User: The target is a WYL domain-containing protein from Thermoactinomycetaceae: MVDIVLQQAVRKNEPVEIIYMDNRAGAITQRQIRIYRMTAETVKAYCYERQAVRTFRRDHILAAQRGERRRGSRQ

The starting design is a 94-residue minibinder: MKISKEEREEAEREFDRIVKKDPEEEGEQLKSLERNGKRVFVILEKESEKDEMLLAVLIGNGDEVVIVVQEFPSEEEAREEGIRQLVEFLRENQ

Predicted starting complex, target first:
Amino acid sequence: MVDIVLQQAVRKNEPVEIIYMDNRAGAITQRQIRIYRMTAETVKAYCYERQAVRTFRRDHILAAQRGERRRGSRQ
Amino acid sequence: MKISKEEREEAEREFDRIVKKDPEEEGEQLKSLERNGKRVFVILEKESEKDEMLLAVLIGNGDEVVIVVQEFPSEEEAREEGIRQLVEFLRENQ
Repeated sequence: MVDIVLQQAVRKNEPVEIIYMDNRAGAITQRQIRIYRMTAETVKAYCYERQAVRTFRRDHILAAQRGERRRGSRQ
Repeated sequence: MKISKEEREEAEREFDRIVKKDPEEEGEQLKSLERNGKRVFVILEKESEKDEMLLAVLIGNGDEVVIVVQEFPSEEEAREEGIRQLVEFLRENQ
């Protein structure tokens, strides 16, 4: 179900909230992102927390759900 | 839109400084152009097995991001559009 949520977020150009396993000692983080491209192995996105573009490994995305917009928290 | 030599040269320098081709490394910090609290990222992605280029331009200000993704038949055409968008950004955010 993670892939479906991610694909819908790309198609609709909407934020998605992910639970992500970082490389550092298996740290688990929650990130809000705007995806601009998905490949078979990666998700390439703007990360709101970092205010920067990042590459996320798809196999490290543990959960995904529709994110909230900064203006208007409903979608 | 007419672009002066000086405008083009500045945009070319910034493009070459910040453009990232095929970012794949987890956690890599990409370079950006920053003006007036906005950050611009420029990404070129090569389509697998094709000689087509994807240009992604992302402009974020902390709360919002505008993302424009376009496909081009060549890297040179993607580069020209990326430079054009940077000219517009620099004009709007001096």

How does it sit?

Model: Three binder strands lie against the target's sheet. The binder's Phe41, Ile43, Ala56 and Leu58 cover a patch formed by target Tyr36, Ala52 and Val53. Around it, binder Glu45 and Glu47 pair with target Arg37, and a loop carrying binder Glu26 reaches target Tyr20. Every structure and binding effect here is computed from modelled interfaces, not measured.

User: Take the starting design as the reference. Binder Glu28 grazes target Val53, and Glu47 forms a salt bridge with target Arg37. Is E28Q/E47N tolerated without loss of affinity?

Model: No, predicted affinity falls sharply, and the variant has no reliable pose. Both substitutions remove negative charge facing an arginine-rich surface, which may be the cause.

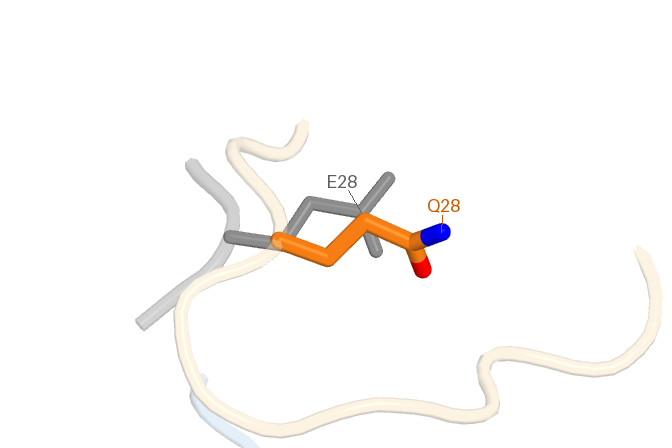
E28Q, with no target residue near enough to draw; close-ups show old side chains in gray, new ones in orange and target residues in blue. The close-ups each come from a single predicted structure, whose polar contacts are dashed; a bond that most other predictions lack is treated as absent in the text.

User: Binder Pro23 makes a backbone hydrogen bond to target Lys44, Phe41 rests on target Ala52 and Val53, and Ile43 on target Tyr36 and Val53. Is P23I/F41D/I43F an improvement?

Model: No, it is predicted to be a large step backward, with no dependable placement. A charged aspartate on a nonpolar patch is a plausible culprit, though it isn't tested alone.

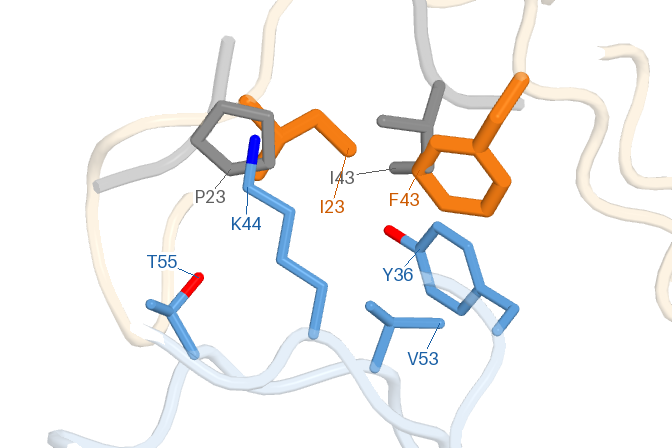
I43F and P23I with target Tyr36, Lys44, Val53 and Thr55.

User: Binder Glu26 hydrogen-bonds to target Tyr20 and Asn23, and Asp63 pairs with target Arg70. Would dropping E26K/D63W from the panel mean missing a better binder?

Model: No, drop it; predicted binding declines steeply and the pose is uncertain. Lysine cannot accept hydrogen bonds as glutamate does, and tryptophan cannot form a salt bridge, so either could contribute.

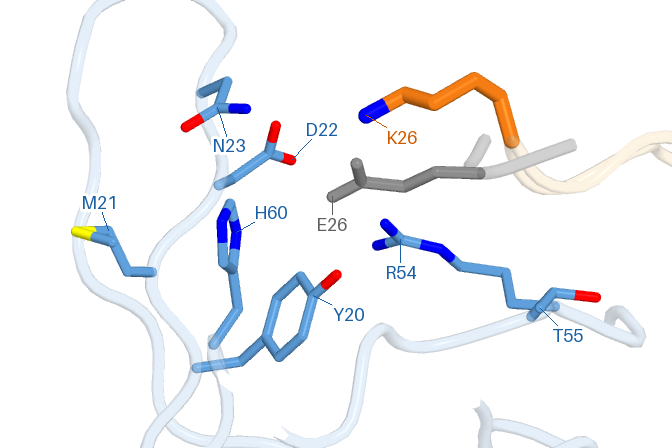
E26K with target Tyr20, Asp22, Asn23 and His60.

User: Binder Leu30 leans on target Val53. Glu45 hydrogen-bonds to target Tyr36 and pairs with target Arg37 and Lys44. Is L30F/E45Y an upgrade or a downgrade?

Model: A large predicted downgrade, without a trustworthy pose. Tyrosine gives up the charge behind two salt bridges, and phenylalanine may crowd its site.

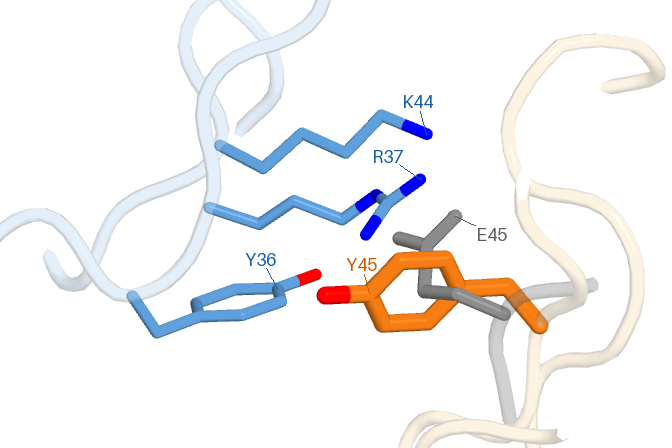
E45Y, overlaid on the earlier pose, with target Tyr36, Arg37 and Lys44.

User: Binder Asp22 has no lasting contact, Arg39 hydrogen-bonds to the backbone of target Gln51, and Glu47 pairs with target Arg37. Would D22S/R39Q/E47N be preferred over the reference?

Model: No, the reference is predicted to bind far better, and the variant finds no convincing position. Both variants containing E47N fare badly, which suggests its salt bridge matters without isolating it.

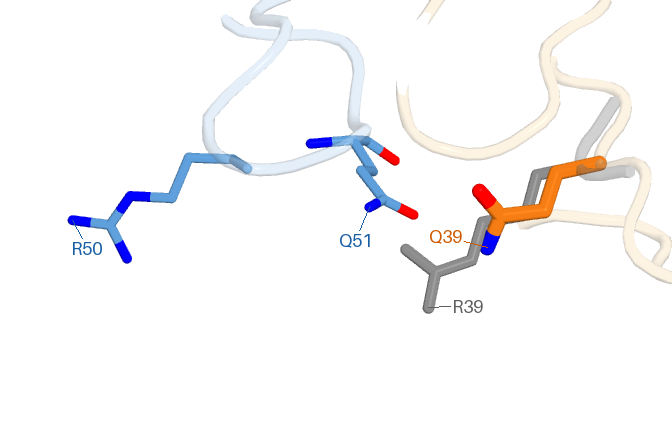
R39Q, overlaid on the earlier pose, with target Arg50 and Gln51.

User: Binder Phe41 covers target Ala52 and Val53, Leu58 meets target Tyr36 and Val53, and Asp63 pairs with target Arg70. Is binding diminished in F41L/L58A/D63E?

Model: Yes, greatly diminished in the prediction, with no settled pose. Shrinking two neighboring hydrophobic side chains probably leaves the central patch poorly filled.

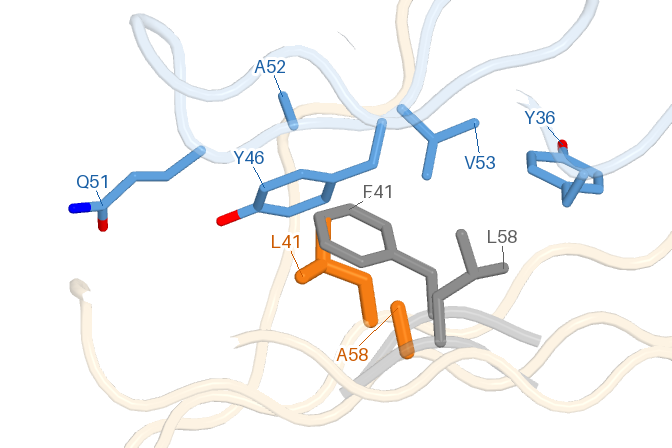
F41L and L58A with target Tyr36, Tyr46, Ala52 and Val53.

User: Binder Glu6 sits in a helix with no stable target contact, while Leu58 lies against target Tyr36 and Val53. Is E6K/L58V tolerated?

Model: Yes, and predicted affinity even improves, so this becomes the reference. Binder Val58 touches target Tyr46 and Val53. Binder Glu24 gains a salt bridge to target Lys44, while Glu64 loses one to target Arg71. Valine suits strands and may fit more neatly, but Lys6, though still out of contact, cannot be ruled out.

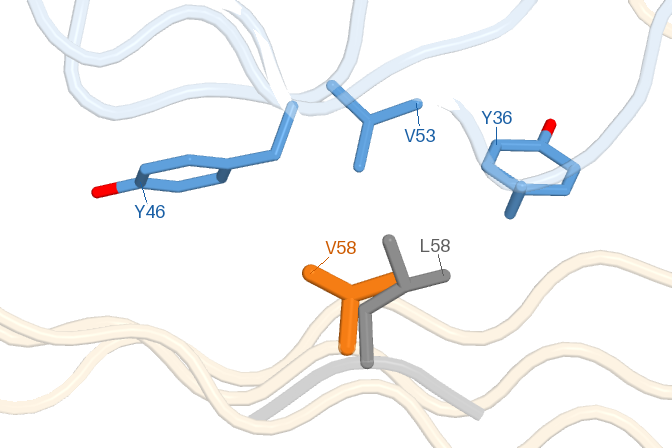
L58V with target Tyr36, Tyr46 and Val53.

User: Binder Phe41 sits on target Ala52 and Val53, Gly62 skims target Tyr46, Tyr48 and Gln51, and Val66 has no regular contact. Does F41L/G62V/V66S improve on the new reference?

Model: No, it is a major predicted setback, and no clear pose emerges. F41L is again a suspect, but valine could also strain the loop where glycine sat.

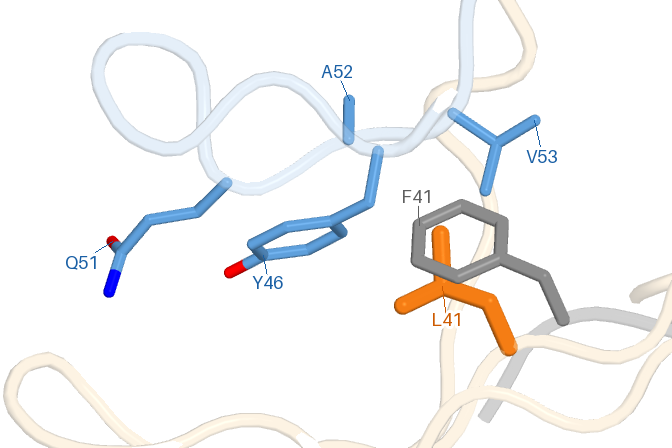
F41L with target Tyr46, Gln51, Ala52 and Val53.

User: Binder Glu26 hydrogen-bonds to target Tyr20 and lies against target Arg57. Glu64 is now free, and Val65 nestles among target Arg34, Tyr46 and Tyr48. If I discard E26R/E64I/V65F, do I miss a better binder?

Model: No, predicted binding drops heavily and the placement is unreliable. Arginine may be repelled by target Arg57, and phenylalanine may overfill the valine's niche.

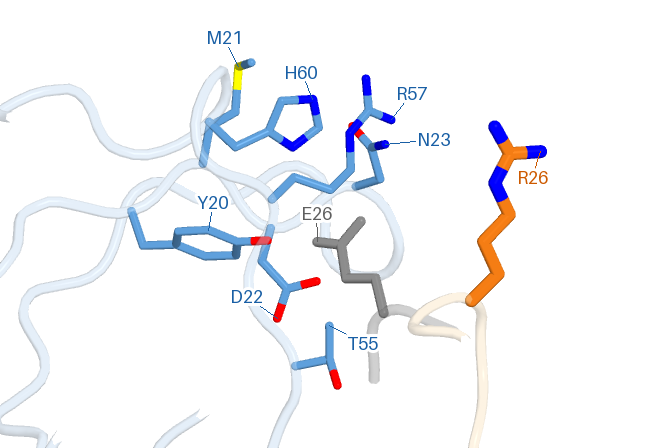
E26R, overlaid on the earlier pose, with target Tyr20, Asp22, Arg57 and His60.

User: Binder Gln29 makes no consistent contact, Arg39 bonds to the backbone of target Gln51, and Glu's shorter cousin at 63, an aspartate, now only brushes target Tyr48. Is Q29D/R39K/D63E an upgrade or a downgrade?

Model: A predicted upgrade, and the next reference. Binder Asp29 forms a salt bridge with target Arg50 and touches target Ala52, while Lys39 and Glu63 behave like their predecessors. Binder Leu30 and Gly62 gain backbone hydrogen bonds to target Val53 and Tyr46 respectively, and Phe41 reaches that tyrosine too. The Glu24 salt bridge and Ile43's contact with target Val53 disappear. The new charge pair may anchor the loop, though three substitutions share the result.

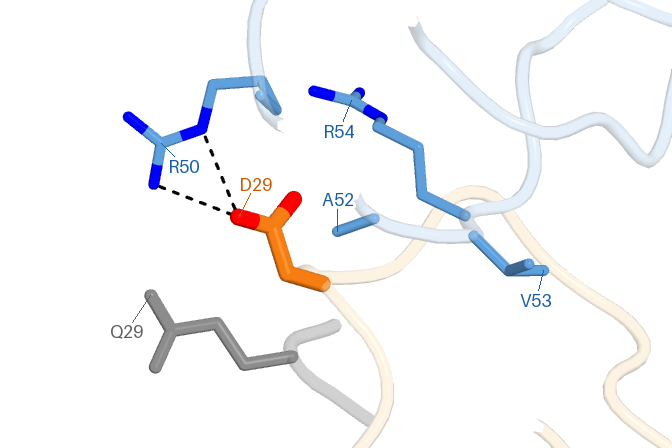
Q29D with target Arg50, Ala52, Val53 and Arg54.

User: Binder Lys39 bonds to target Gln51, Glu52 has no steady partner, and Glu63 grazes target Tyr48. Would K39R/E52G/E63D be preferred?

Model: No, neither is predicted to bind better, so the reference stays. Binder Arg39 keeps the hydrogen bond and Asp63 pairs with target Arg71, while a few polar contacts lapse, including Glu47's salt bridge. Reversing two of the previous substitutions at no apparent cost points toward Q29D as the useful one.

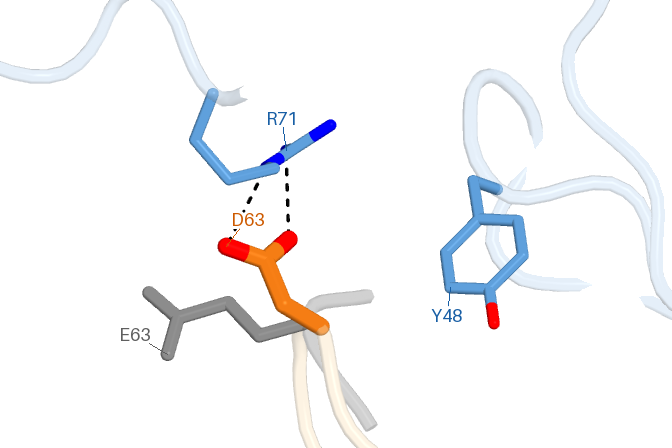
E63D with target Tyr48 and Arg71.

User: Binder Glu26 now bonds to target Tyr20 and Asn23 and pairs with target Arg54. Glu28 skims target Val53 and Arg54, and Leu30 holds target Val53 by backbone and side chain. Does E26Q/E28Y/L30V diminish binding?

Model: Yes, severely in the prediction, leaving no credible pose. Glutamine keeps glutamate's shape without its charge, so the lost salt bridge may matter, as may the other two loop changes.

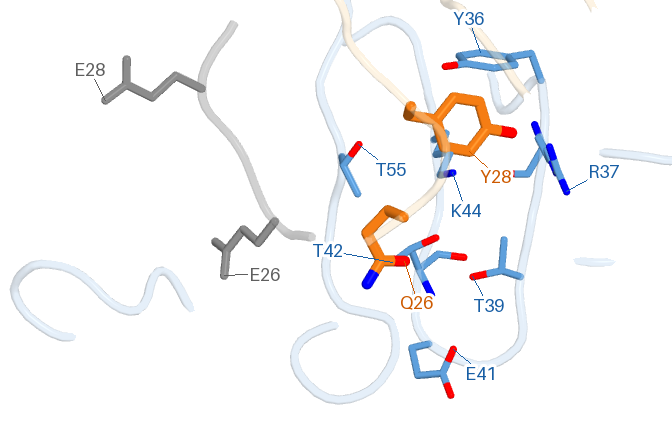
E26Q and E28Y, overlaid on the earlier pose, with target Tyr36, Arg37, Lys44 and Thr55.

User: Binder Glu26 has those same partners, Glu47 pairs with target Arg37, and Val69 just reaches target Tyr36. Is E26D/E47Y/V69P tolerated?

Model: No, much of the predicted affinity is lost. Binder Asp26 still bonds to target Tyr20 and gains a backbone bond to target Thr55, but loses target Asn23, Arg54 and Arg57. Tyr47 only brushes target Arg37, and Pro69 remains marginal. Asp29's packing and Leu30's backbone bond also go. Aspartate may be too short here, although the lost charge at 47 and a proline within a strand are alternative explanations.

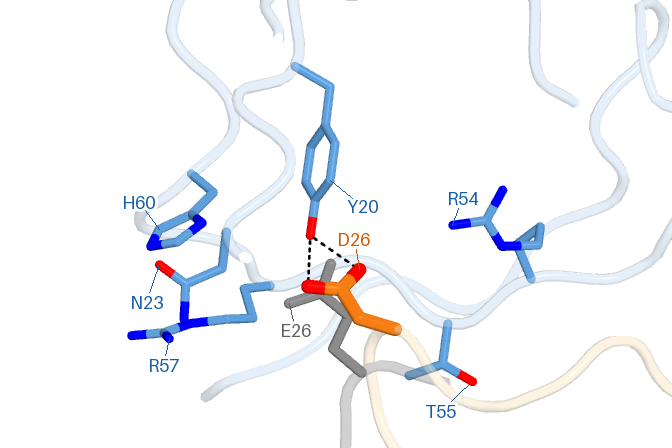
E26D with target Tyr20, Asn23, Arg54, Thr55 and Arg57.

User: Binder Glu24 grazes target Thr42, Glu26 engages target Tyr20, Asn23 and Arg54, and Glu28 lies near target Arg54. Is E24A/E26S/E28K an improvement?

Model: No, predicted binding is far weaker, with no well-defined pose. Removing three acids and adding a lysine probably makes the loop a poor match for this basic surface.

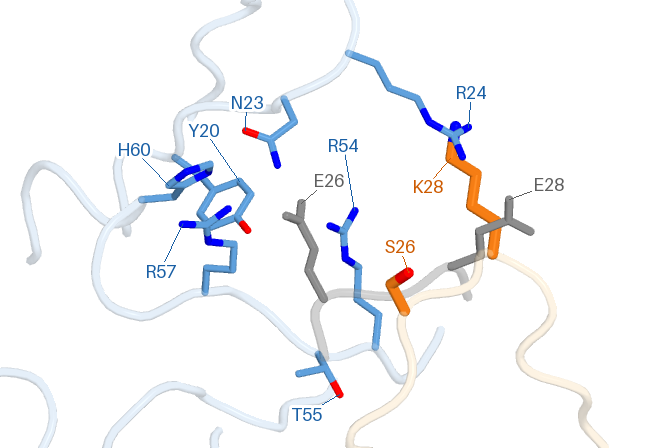
E26S and E28K, overlaid on the earlier pose, with target Tyr20, Arg24, Arg54 and Arg57.

User: Binder Glu24 is near target Thr42, Glu45 pairs with target Arg37 and Lys44, and Asn61 lightly touches target Tyr46 and Gln51. Would leaving out E24D/E45D/N61K cost me a better binder?

Model: No, it is expected to bind about the same. Binder Asp45 keeps both salt bridges, suggesting that charge matters more than length there. Asp24 grazes target Thr55, Lys61 has no lasting contact, and Gly62 loses its hydrogen bond.

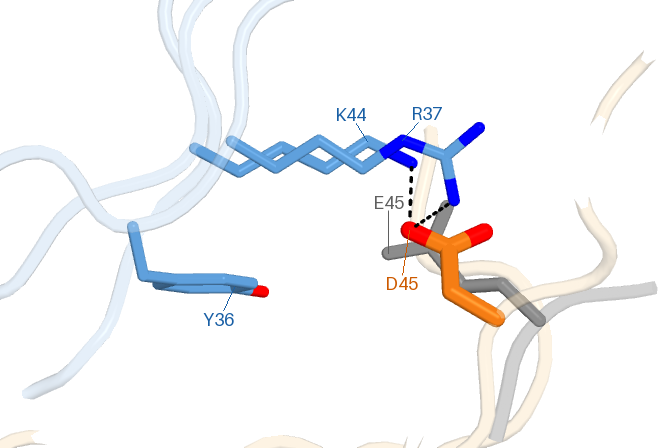
E45D with target Tyr36, Arg37 and Lys44.

User: Binder Glu25 brushes target Thr55, Asp29 pairs with target Arg50, and Glu64 is unengaged. Upgrade or downgrade for E25T/D29E/E64D?

Model: Neither; the prediction is a sideways move. Binder Glu29 keeps the salt bridge and also touches target Arg54, so either acid seems to serve. Thr25 stays peripheral, and Asp64 pairs with target Arg69 without a net benefit.

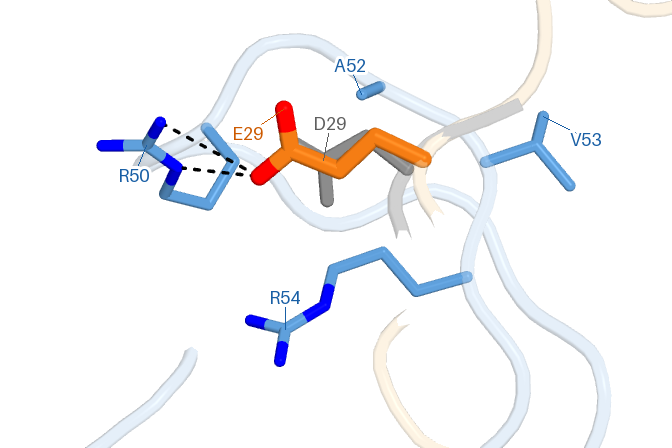
D29E with target Arg50, Ala52, Val53 and Arg54.

User: Binder Glu28 skims target Val53 and Arg54, Met53 has no stable contact, and Asn61 grazes target Tyr46 and Gln51. Would E28V/M53I/N61D be preferred?

Model: Yes, it is predicted to bind better and becomes the reference. Binder Val28 and Asp61 hardly touch the target, Ile53 has no steady contact, and Ile43 regains target Val53. These contacts explain little of the gain, but position 28 evidently need not be acidic.

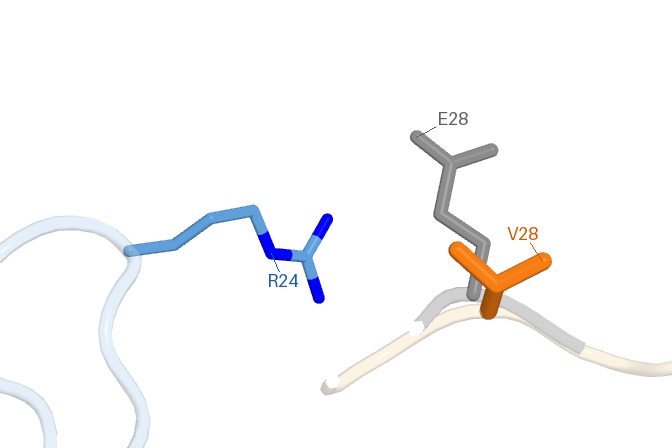
E28V with target Arg24.

User: Binder Phe41 covers target Tyr46, Ala52 and Val53, while Glu45 bonds to target Tyr36 and pairs with target Arg37 and Lys44. Is binding diminished in F41Q/E45D?

Model: Yes, predicted binding is much diminished and the pose is unresolved. Since E45D was tolerated in another combination, swapping the aromatic ring for polar glutamine is the likelier cause.

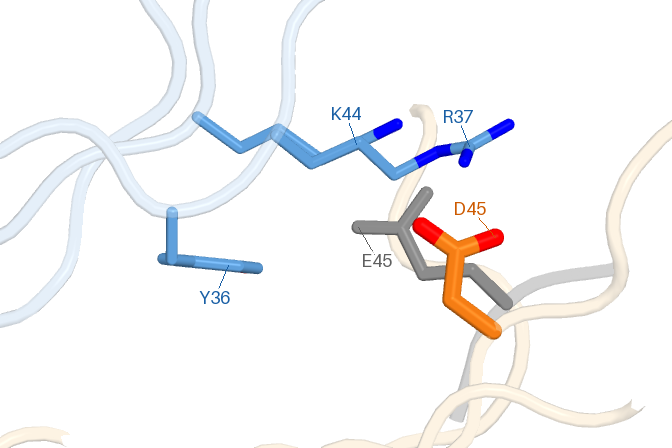
E45D with target Tyr36, Arg37 and Lys44.

User: Binder Pro23 bonds through its backbone to target Lys44, Ala56 sits against target Tyr36, and Glu64 has no regular partner. Is P23T/A56W/E64Y tolerated?

Model: No, predicted affinity falls. Binder Thr23 keeps the bond, Trp56 spreads over target Tyr36, Arg37 and Arg74, and Tyr64 meets target Arg71. Despite further gains at the edges, binder Ile43 loses target Tyr36 and Val53, and Glu26 stops packing against target Tyr20. The bulky tryptophan may wedge the central surfaces apart.

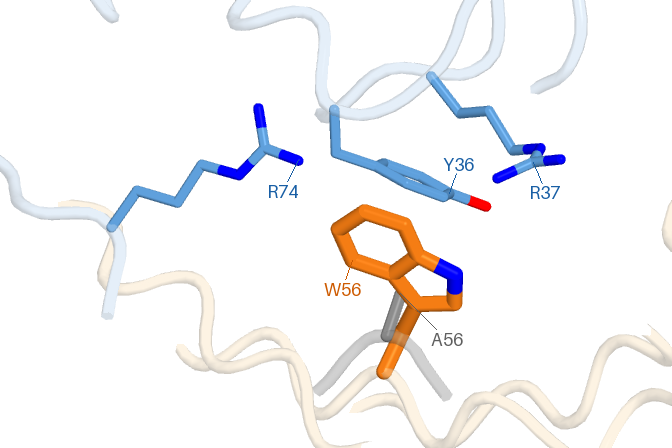
A56W with target Tyr36, Arg37 and Arg74.

User: Which design is best overall, and what does this target want?

Model: The best carries E6K/E28V/Q29D/R39K/M53I/L58V/N61D/D63E and is predicted to bind far better than the start, with a confidently modelled interface: MKISKKEREEAEREFDRIVKKDPEEEGVDLKSLERNGKKVFVILEKESEKDEILLAVVIGDGEEVVIVVQEFPSEEEAREEGIRQLVEFLRENQ

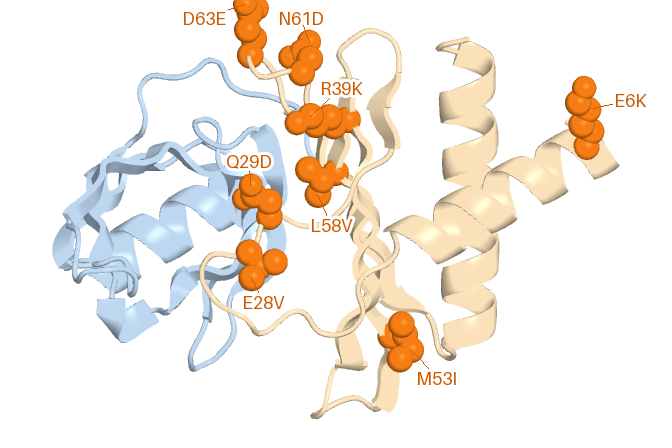
The final complex, with the target pale blue, the binder pale orange and side chains that differ from the start as orange spheres.

The predictions favor a closely fitted hydrophobic center. Binder Phe41, Ile43, Ala56 and Val58 cover target Tyr36, Tyr46, Ala52 and Val53, with Leu30 and Val65 alongside. Backbone hydrogen bonds from binder positions 30, 65, 67 and 69 help secure the edges.

Around that center, they favor acids facing the target's basic residues: glutamate at binder position 26 near target Tyr20 and Arg57, either acid at 29 for target Arg50, either at 45 for target Arg37 and Lys44, and glutamate at 47 for target Arg37. Lysine or arginine serves at binder position 39.

The predictions disfavor variants that replace binder Phe41 or Glu26, remove the charge at 45 or 47, or put large rings at 56 or 65. Because every variant combines substitutions, these position-by-position preferences remain inferences.